# Fitting a nanobody to a YwqK family antitoxin

A binding site made of β-strands and loops poses a double chemical problem: a binder must cover exposed nonpolar side chains while finding partners for the polar groups among them. The YwqK family antitoxin of *Helicobacter bilis* offered such a site, mixing aromatic rings and leucines with charged residues and accessible backbone.

Target sequence: MQGSCKGILKHGKFVGYYPSGILAWEVHYKDDKLHGRFSHFYPNGSPHFTGFYKDGVLHGDFTQYARDNTALKTTFKKGVLHNWLYVITEGKRIQALQYYYGKLTAQKYLN

Starting nanobody: QVKLEESGGGSVQTGGSLRLTCAASGRTISNFAMGWFRQAPGKEREFVSGINWDGSRTGYADSVKGRFTISRDNAKNTVDLQMNSLKPEDTAIYYCAASYLAILRLSESQYLYWGQGTQVTVSS

Modelled complex:
Amino acid sequence: MQGSCKGILKHGKFVGYYPSGILAWEVHYKDDKLHGRFSHFYPNGSPHFTGFYKDGVLHGDFTQYARDNTALKTTFKKGVLHNWLYVITEGKRIQALQYYYGKLTAQKYLN
Amino acid sequence: QVKLEESGGGSVQTGGSLRLTCAASGRTISNFAMGWFRQAPGKEREFVSGINWDGSRTGYADSVKGRFTISRDNAKNTVDLQMNSLKPEDTAIYYCAASYLAILRLSESQYLYWGQGTQVTVSS
């Protein structure tokens, strides 16, 4: 685990590695709170999920990649799902879920 | 697309132990976060425990911390809940659930696939 501090507070980019030496994650802090872009990687180095934090909570676009060619794209607001969550297989949206501040309000299958 | 079946429920005395198993079929659960929820008579369904896709992060409701342990076996396509030091307050129908998000989430609305539930009854 490598990063920097400002006094006793975390600030800036922090990274972590698997025992293999492959990058496992990158995060950003602002005054000891997660803030800005973050990314996580599978042990083989391929992308797993990425998104944004704002003042310690998930906020903004979020993308997740599964090993079976499925991807998930969604948005967080104030730490909860907000707006659409899309399940994508081989480049095509196959399912969509709509959230309003963490509550599921709609669901549909896409062909 | 994912079918979840709970087993291991039953009746025990206060202080006893039970192990619940959630077996998945249709798709591997290695891409899902998994959770256990419970519903006691006359109450809303509540979060009990959850586990992220590779088992590296777990979460527990305060009422079960230190007594319940969640684990997963992606090769067997199962998730277990070991319940120790059971109390009458743990009496409920226990449900297994799966979320598309691989990261652990506590909200019921994140879970799209649900089992039919298994009864756990703890007597005095």

All structures and changes in binding described here are computational predictions, not laboratory observations. Residues are numbered sequentially along each chain, without an antibody numbering scheme. Each step modified the running best, initially the starting nanobody, and was compared with it.

## Step 1: I103T, S109P and Q110L

In the binder's CDR3 loop, I103 lay against target F49 and F62, S109 hydrogen-bonded to target Y99 and G102, and Q110 touched target L81. Replacing all three was predicted to impair binding severely, and no reliable pose emerged. Lost nonpolar surface or proline's constrained backbone could have been responsible.

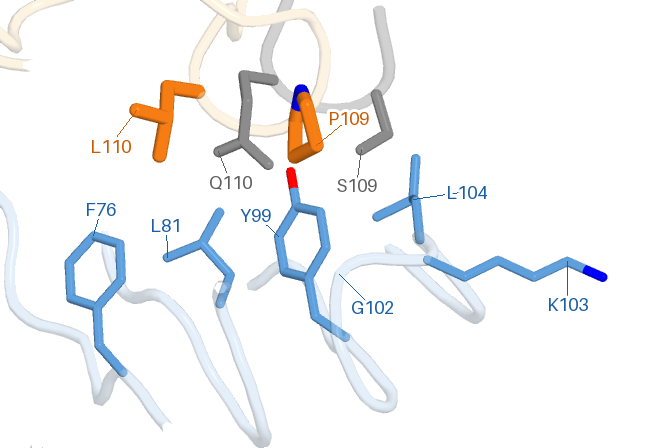
S109P and Q110L near target L81, Y99 and G102, with old side chains gray, new ones orange and target residues blue. In every panel, a dashed line is a polar contact in that particular model; a bond that most other predictions lack is treated as absent in the text.

## Step 2: S109R

S109, whose backbone bonded to target Y99 and whose hydroxyl bonded to the backbone of target G102, became arginine. The variant scored below the starting design and could not be placed with confidence. A long side chain probably could not reproduce serine's close-range hydrogen bond.

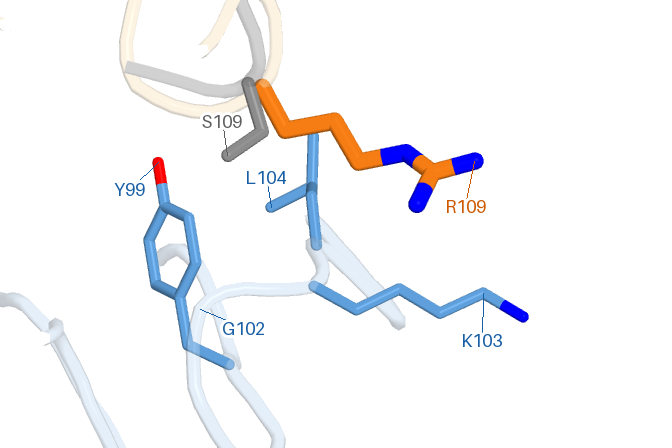
S109R beside target Y99, G102, K103 and L104.

## Step 3: Q110Y and Y113F

Within CDR3, Q110 rested on target L81, while Y113 only grazed target Q95. Predicted binding was improved, and both replacements were carried forward. Y110 packed against target L81 and Y99 and hydrogen-bonded to the L81 backbone, although binder L101 lost contact with target L72. F113 had no stable partner, which suggested, without proving, that the new tyrosine mattered more.

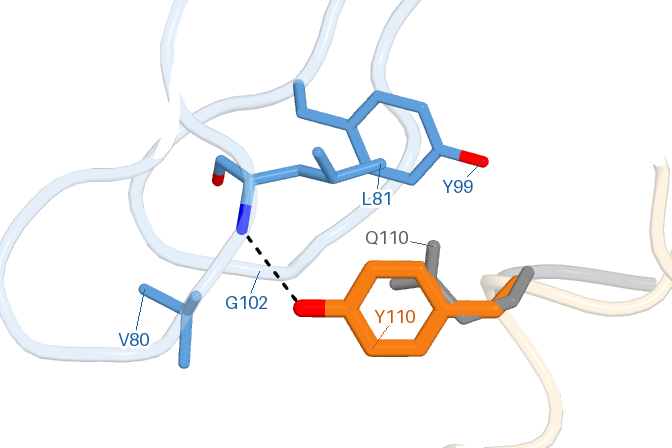
Q110Y among target V80, L81, Y99 and G102.

## Step 4: Y100D

Y100 in CDR3 covered target L72, V87, Q95 and L97, hydrogen-bonding to Q95 and, through its backbone, to target Q64. Aspartate was predicted to weaken binding greatly. No dependable pose was found, but a carboxylate would probably be costly to bury among these mostly nonpolar neighbours.

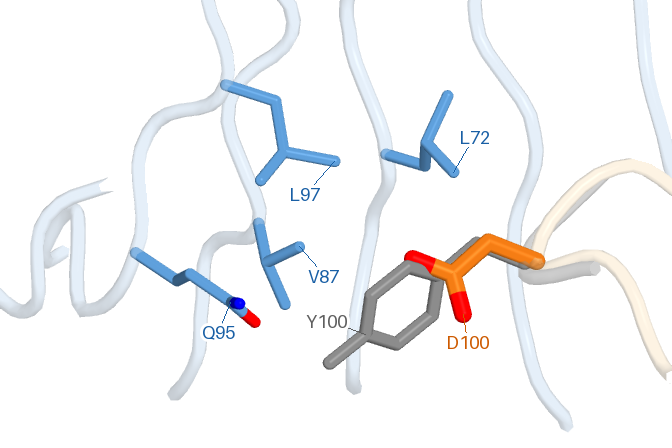
Y100D facing target L72, V87, Q95 and L97.

## Step 5: N31Q, L101I and Y110P

N31 in CDR1 bonded to target Y42 and touched A66; in CDR3, L101 met target F62 and Y110 engaged target L81 and Y99. The triple variant scored far below the running best, with its placement uncertain. Proline lacks tyrosine's aromatic ring and hydroxyl, a plausible cause, though the other replacements may have contributed.

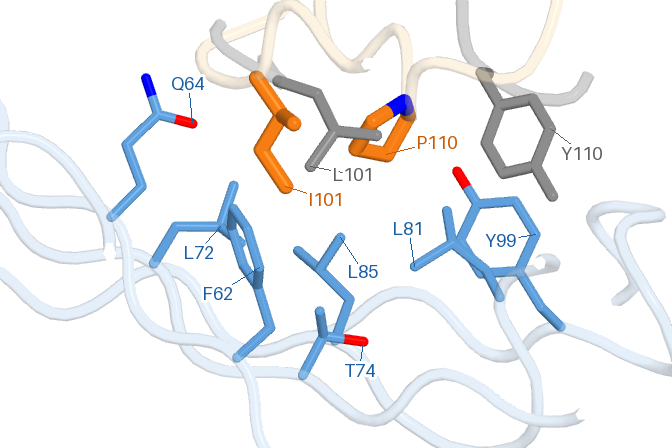
L101I and Y110P with target F62, L72, L81 and Y99.

## Step 6: S107R

S107 in CDR3 made only glancing contact with target G102. Arginine was predicted to strengthen binding and joined the running best. R107 lay against target V80 and G102, and binder Y110 now reached G102 too. With no salt bridge in evidence, the benefit probably came from the longer side chain's packing.

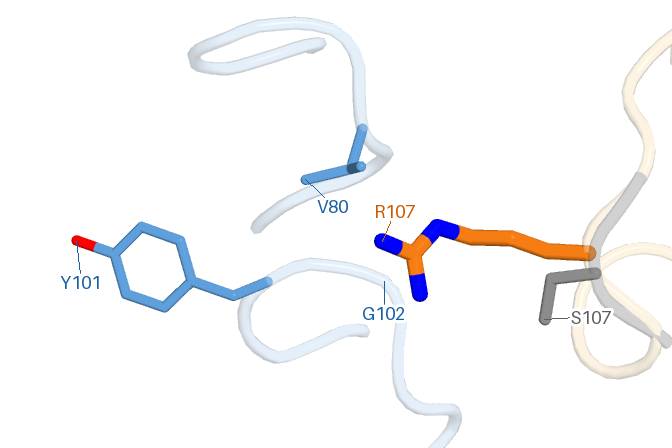
S107R near target V80, Y101 and G102.

## Step 7: N31D, F32Y and Y100L

N31 contacted target Y42 and A66, its CDR1 neighbour F32 had no lasting partner, and Y100 spanned target L72, V87, Q95 and L97. This combination was predicted to bind better and became the running best.

D31 kept the hydrogen bond to target Y42, formed a salt bridge with target R67 and bonded to that residue's backbone, while its own backbone bonded to target H48. Y32 reached target A66, and binder A102 gained contact with H48. L100 retained the backbone bond to target Q64 but packed against target L85 instead of the tyrosine's partners. The polar network around D31 was an attractive explanation, although this step alone could not apportion the credit.

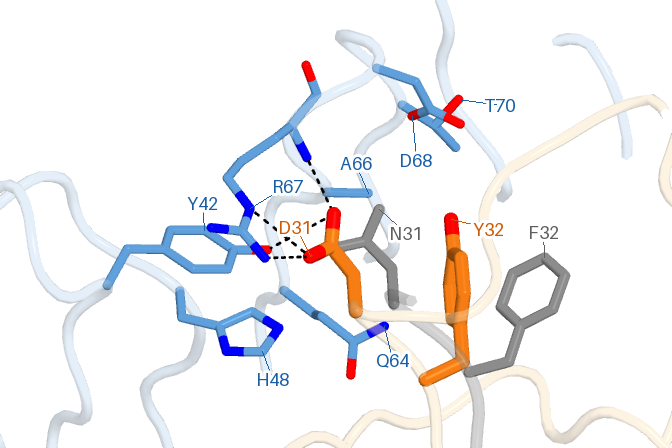
N31D and F32Y beside target Y42, H48, A66 and R67.

## Step 8: D31K and L112W

D31 was paired with target R67, and L112 in CDR3 touched target L97. Predicted binding was sharply reduced, and the model settled on no trustworthy pose. Lysine may have been repelled by R67, or tryptophan may have been too bulky.

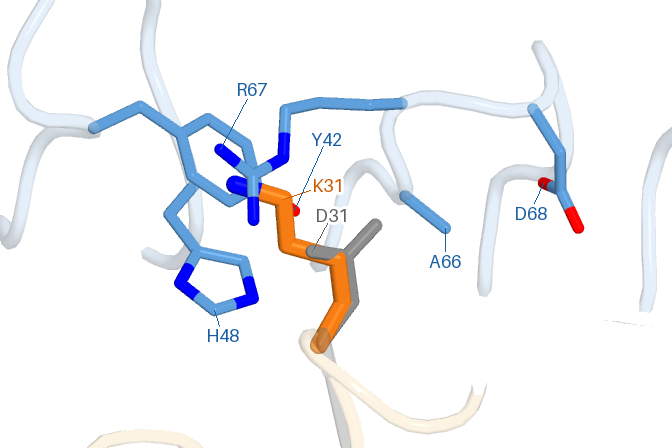
D31K laid onto the earlier design's pose, near target Y42, R67 and D68.

## Step 9: R27Y, D31E and S109G

R27 in CDR1 formed a salt bridge with target D68, D31 another with target R67, and S109 bonded to target Y99 and G102. The variant was predicted to bind far worse, and its pose was unresolved. Glutamate preserved the charge but perhaps not the geometry, while glycine removed serine's hydroxyl; the effects could not be separated.

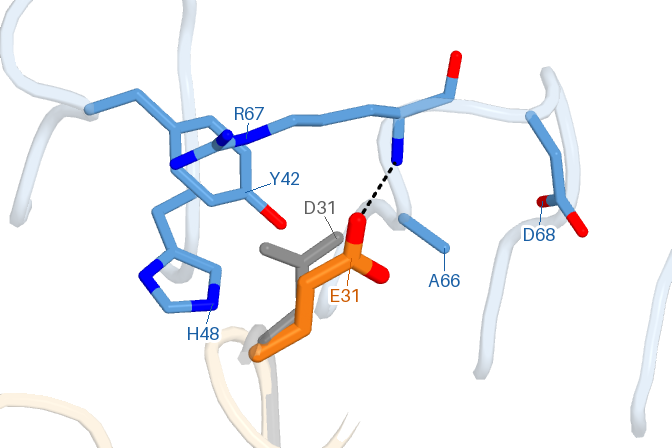
D31E with target Y42, H48, R67 and D68.

## Step 10: Y32G, L100I and Y110D

Y32 touched target A66, L100 touched target L85, and Y110 lay across target L81, Y99 and G102. Together the replacements scored far below the running best. I100 kept L85 and added target L72, but G32 lost its contact and D110 scarcely reached L81. The links from binder R27 to target D68 and binder D31 to target Y42 also disappeared. Removing both rings probably loosened the interface in both loops.

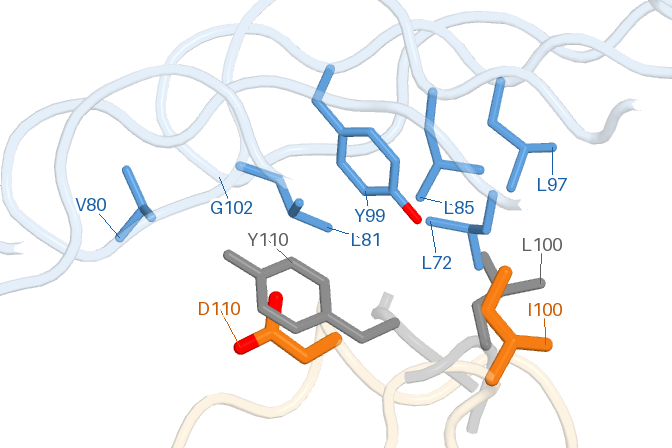
L100I and Y110D among target L72, L81, L85 and Y99.

## Step 11: S30G, R107S and Y110W

S30 in CDR1 brushed target R67, R107 covered target V80 and G102, and Y110 bonded to the target L81 backbone. Predicted binding fell steeply. G30 remained marginal, S107 had no stable contact, and W110 met target F76, V80 and L81 without the hydrogen bond. Packing elsewhere showed gains and losses. The larger ring apparently could not make up for the missing hydroxyl and arginine.

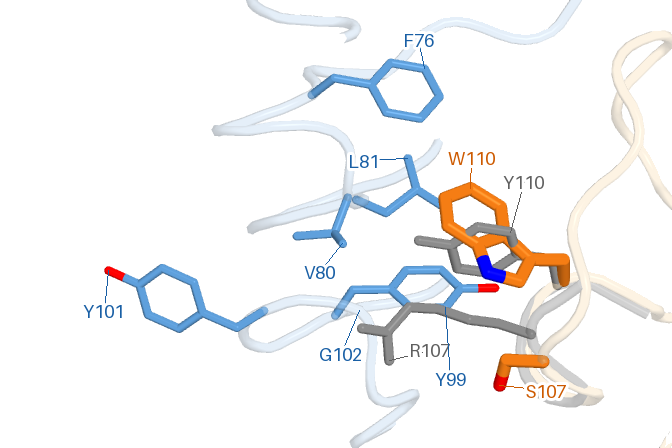
Y110W and R107S near target F76, V80, L81 and G102.

## Step 12: L100Y, R107S and Y110W

L100, which touched target L85, reverted to tyrosine, while R107 and Y110, lying against target V80 and L81 respectively, changed as before. This set was also predicted to impair binding greatly. Y100 regained target L72, V87, Q95 and L97, but S107 made no lasting contact and W110 lacked the bond to L81. The replacements shared with step 11 were therefore the likelier cause.

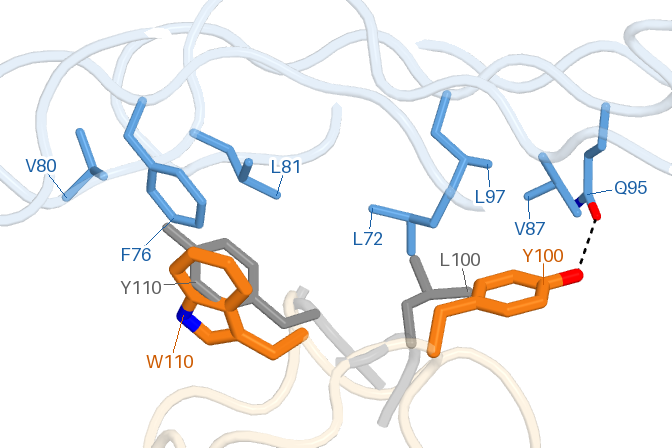
L100Y and Y110W with target L72, F76, L81, V87 and L97.

## Step 13: A102P

A102 in CDR3 sat against target H48 and F49, its backbone bonded to target Q64. Predicted binding was essentially unchanged, and proline was not adopted. P102 packed against target F49, F62 and Q64. Binder positions 100 and 102 lost their backbone bonds to Q64, but D31 gained one and binder S30 bonded to target R67, so the changes may have cancelled.

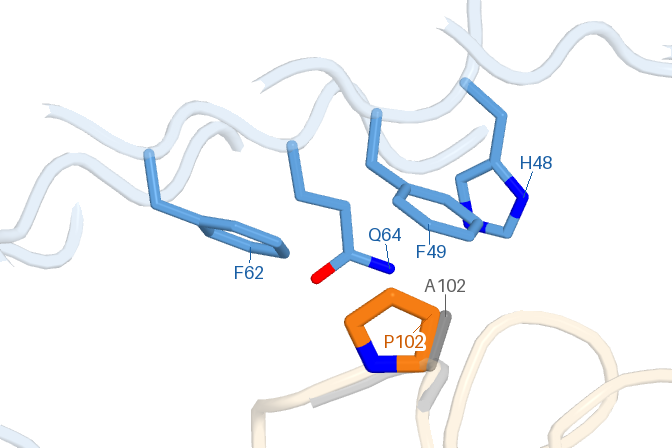
A102P among target H48, F49, F62 and Q64.

## Step 14: Y110R

Y110, the partner of target L81, Y99 and G102, was now replaced alone. Arginine was predicted to weaken binding drastically, leaving no credible pose. A flexible, charged chain was presumably a poor substitute for a ring that both packed and positioned a hydroxyl.

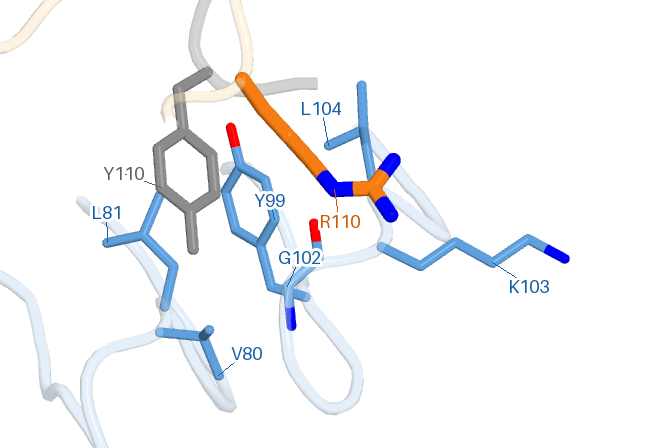
Y110R beside target L81, Y99, G102 and K103.

## Step 15: D31Q

D31 engaged target Y42, H48, A66 and R67. Glutamine scored far below it. Q31 kept only the A66 contact; binder R27 also lost target D68 and L100 lost target L85, although I103 regained target F62. This single replacement supported a preference for a short acidic side chain, without distinguishing length from charge.

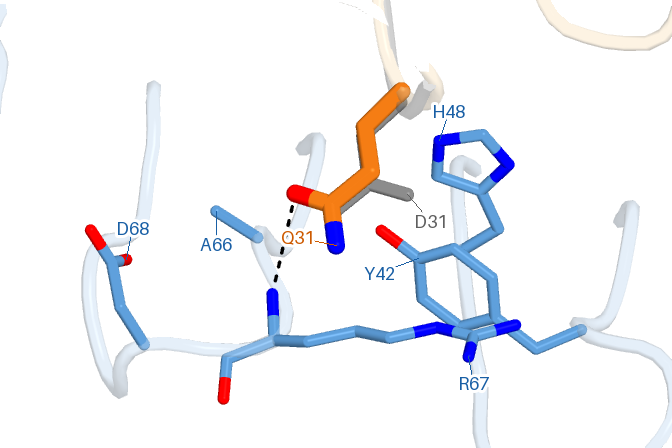
D31Q facing target Y42, H48, A66 and R67.

## Step 16: L101H, R105Y and L112Q

In CDR3, L101 touched target F62 and L72, R105 bonded to the target G79 backbone, and L112 met target L97. The variant was predicted to bind much worse. H101 additionally reached target T74, L81 and L85, but Y105 had no steady partner, Q112 hardly met the target, and binder R107 lost target V80. Placing polar groups on nonpolar surface may have outweighed histidine's wider reach.

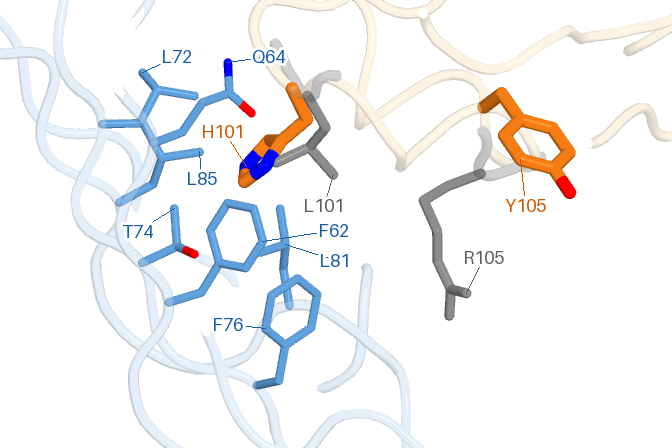
L101H and R105Y near target F62, L72, F76 and L81.

## Step 17: A102Y

A102, against target H48 and F49, was enlarged to tyrosine. Predicted binding was reduced. Y102 kept alanine's contacts and added hydrogen bonds to the backbone of target Y65 and A66, but binder D31 lost its contacts with target H48, A66 and the R67 backbone. The ring probably made its gains by crowding CDR1.

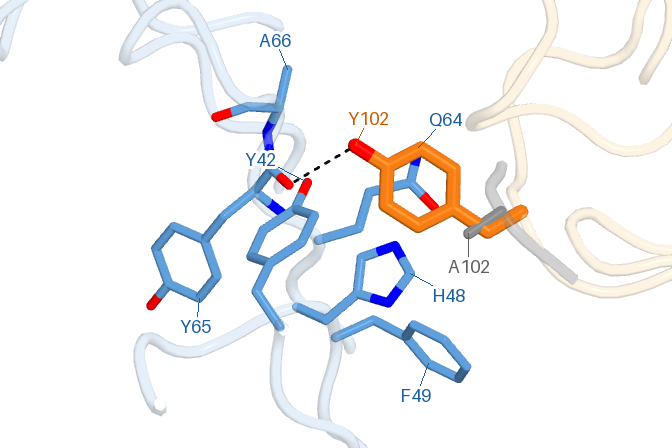
A102Y among target H48, F49, Y65 and A66.

## Step 18: L100R, I103K and R107Q

L100 lay against target L85, I103 against target F49, and R107 against target V80 and G102. The result scored far below the running best. R100 shifted to target L72 and V87, K103 stayed on F49, and Q107 only skimmed V80. Charges on nonpolar surface and lost packing at binder position 107 were both plausible costs.

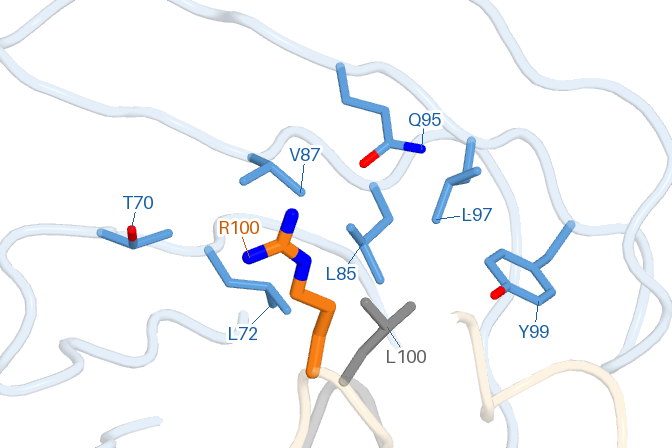
L100R with target L72, L85, V87 and L97.

## Step 19: R27S and R105L

R27 paired with target D68, and R105 bonded to the target G79 backbone. The variant scored about level with the running best, which was retained. S27 made no stable contact, while L105 found target F76 and binder I103 regained target F62. Either the arginines contributed little or the new packing offset their loss.

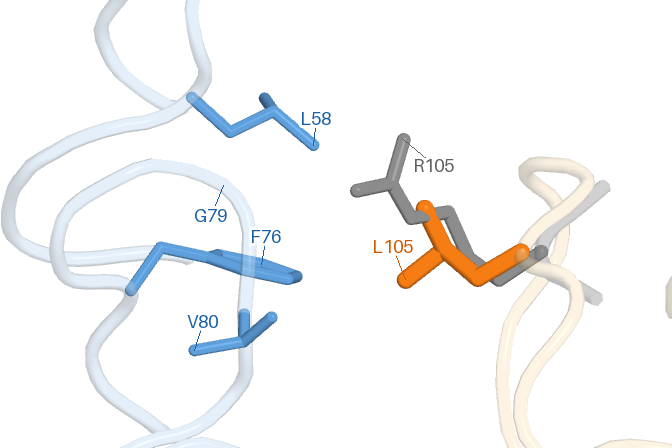
R105L near target L58, F76, G79 and V80.

## What the target wants from a binder

The best design came from step 7 and carried N31D, F32Y, Y100L, S107R, Q110Y and Y113F. It was predicted to bind far better than the starting nanobody, with a confidently modelled interface.

Final sequence: QVKLEESGGGSVQTGGSLRLTCAASGRTISDYAMGWFRQAPGKEREFVSGINWDGSRTGYADSVKGRFTISRDNAKNTVDLQMNSLKPEDTAIYYCAASLLAILRLRESYYLFWGQGTQVTVSS

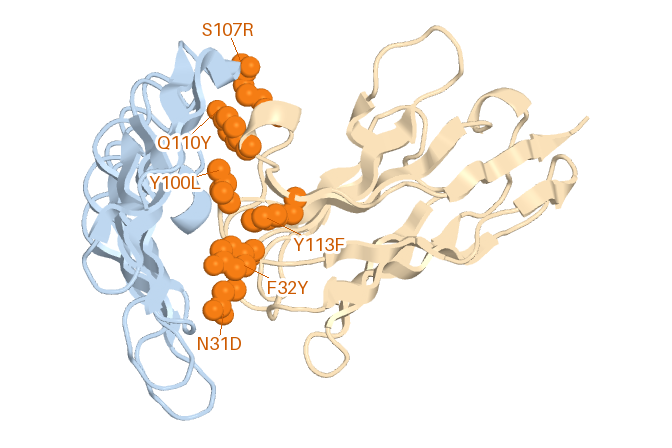
The final complex, with the target pale blue, the binder pale orange and side chains that differ from the start as orange spheres.

The predictions favored two anchors on the binder: aspartate at 31, facing target Y42 and R67, and tyrosine at 110, covering target L81 and Y99 while bonding to the L81 backbone. Near target G102, they preferred a long arginine at binder position 107 and a small, hydrogen-bonding serine at 109. Uncharged, hydrophobic residues at binder positions 100, 101, 103 and 112 suited the target's nonpolar strands, though only position 100 was varied alone. Binder position 102 fared best when compact, whereas the arginines at 27 and 105 could be replaced together.

The predictions argued against charge on the nonpolar face, longer side chains at 31, bulk at 102 or 109, and giving up the tyrosine at 110. They also cautioned against adding contacts in one loop at the expense of those made by another.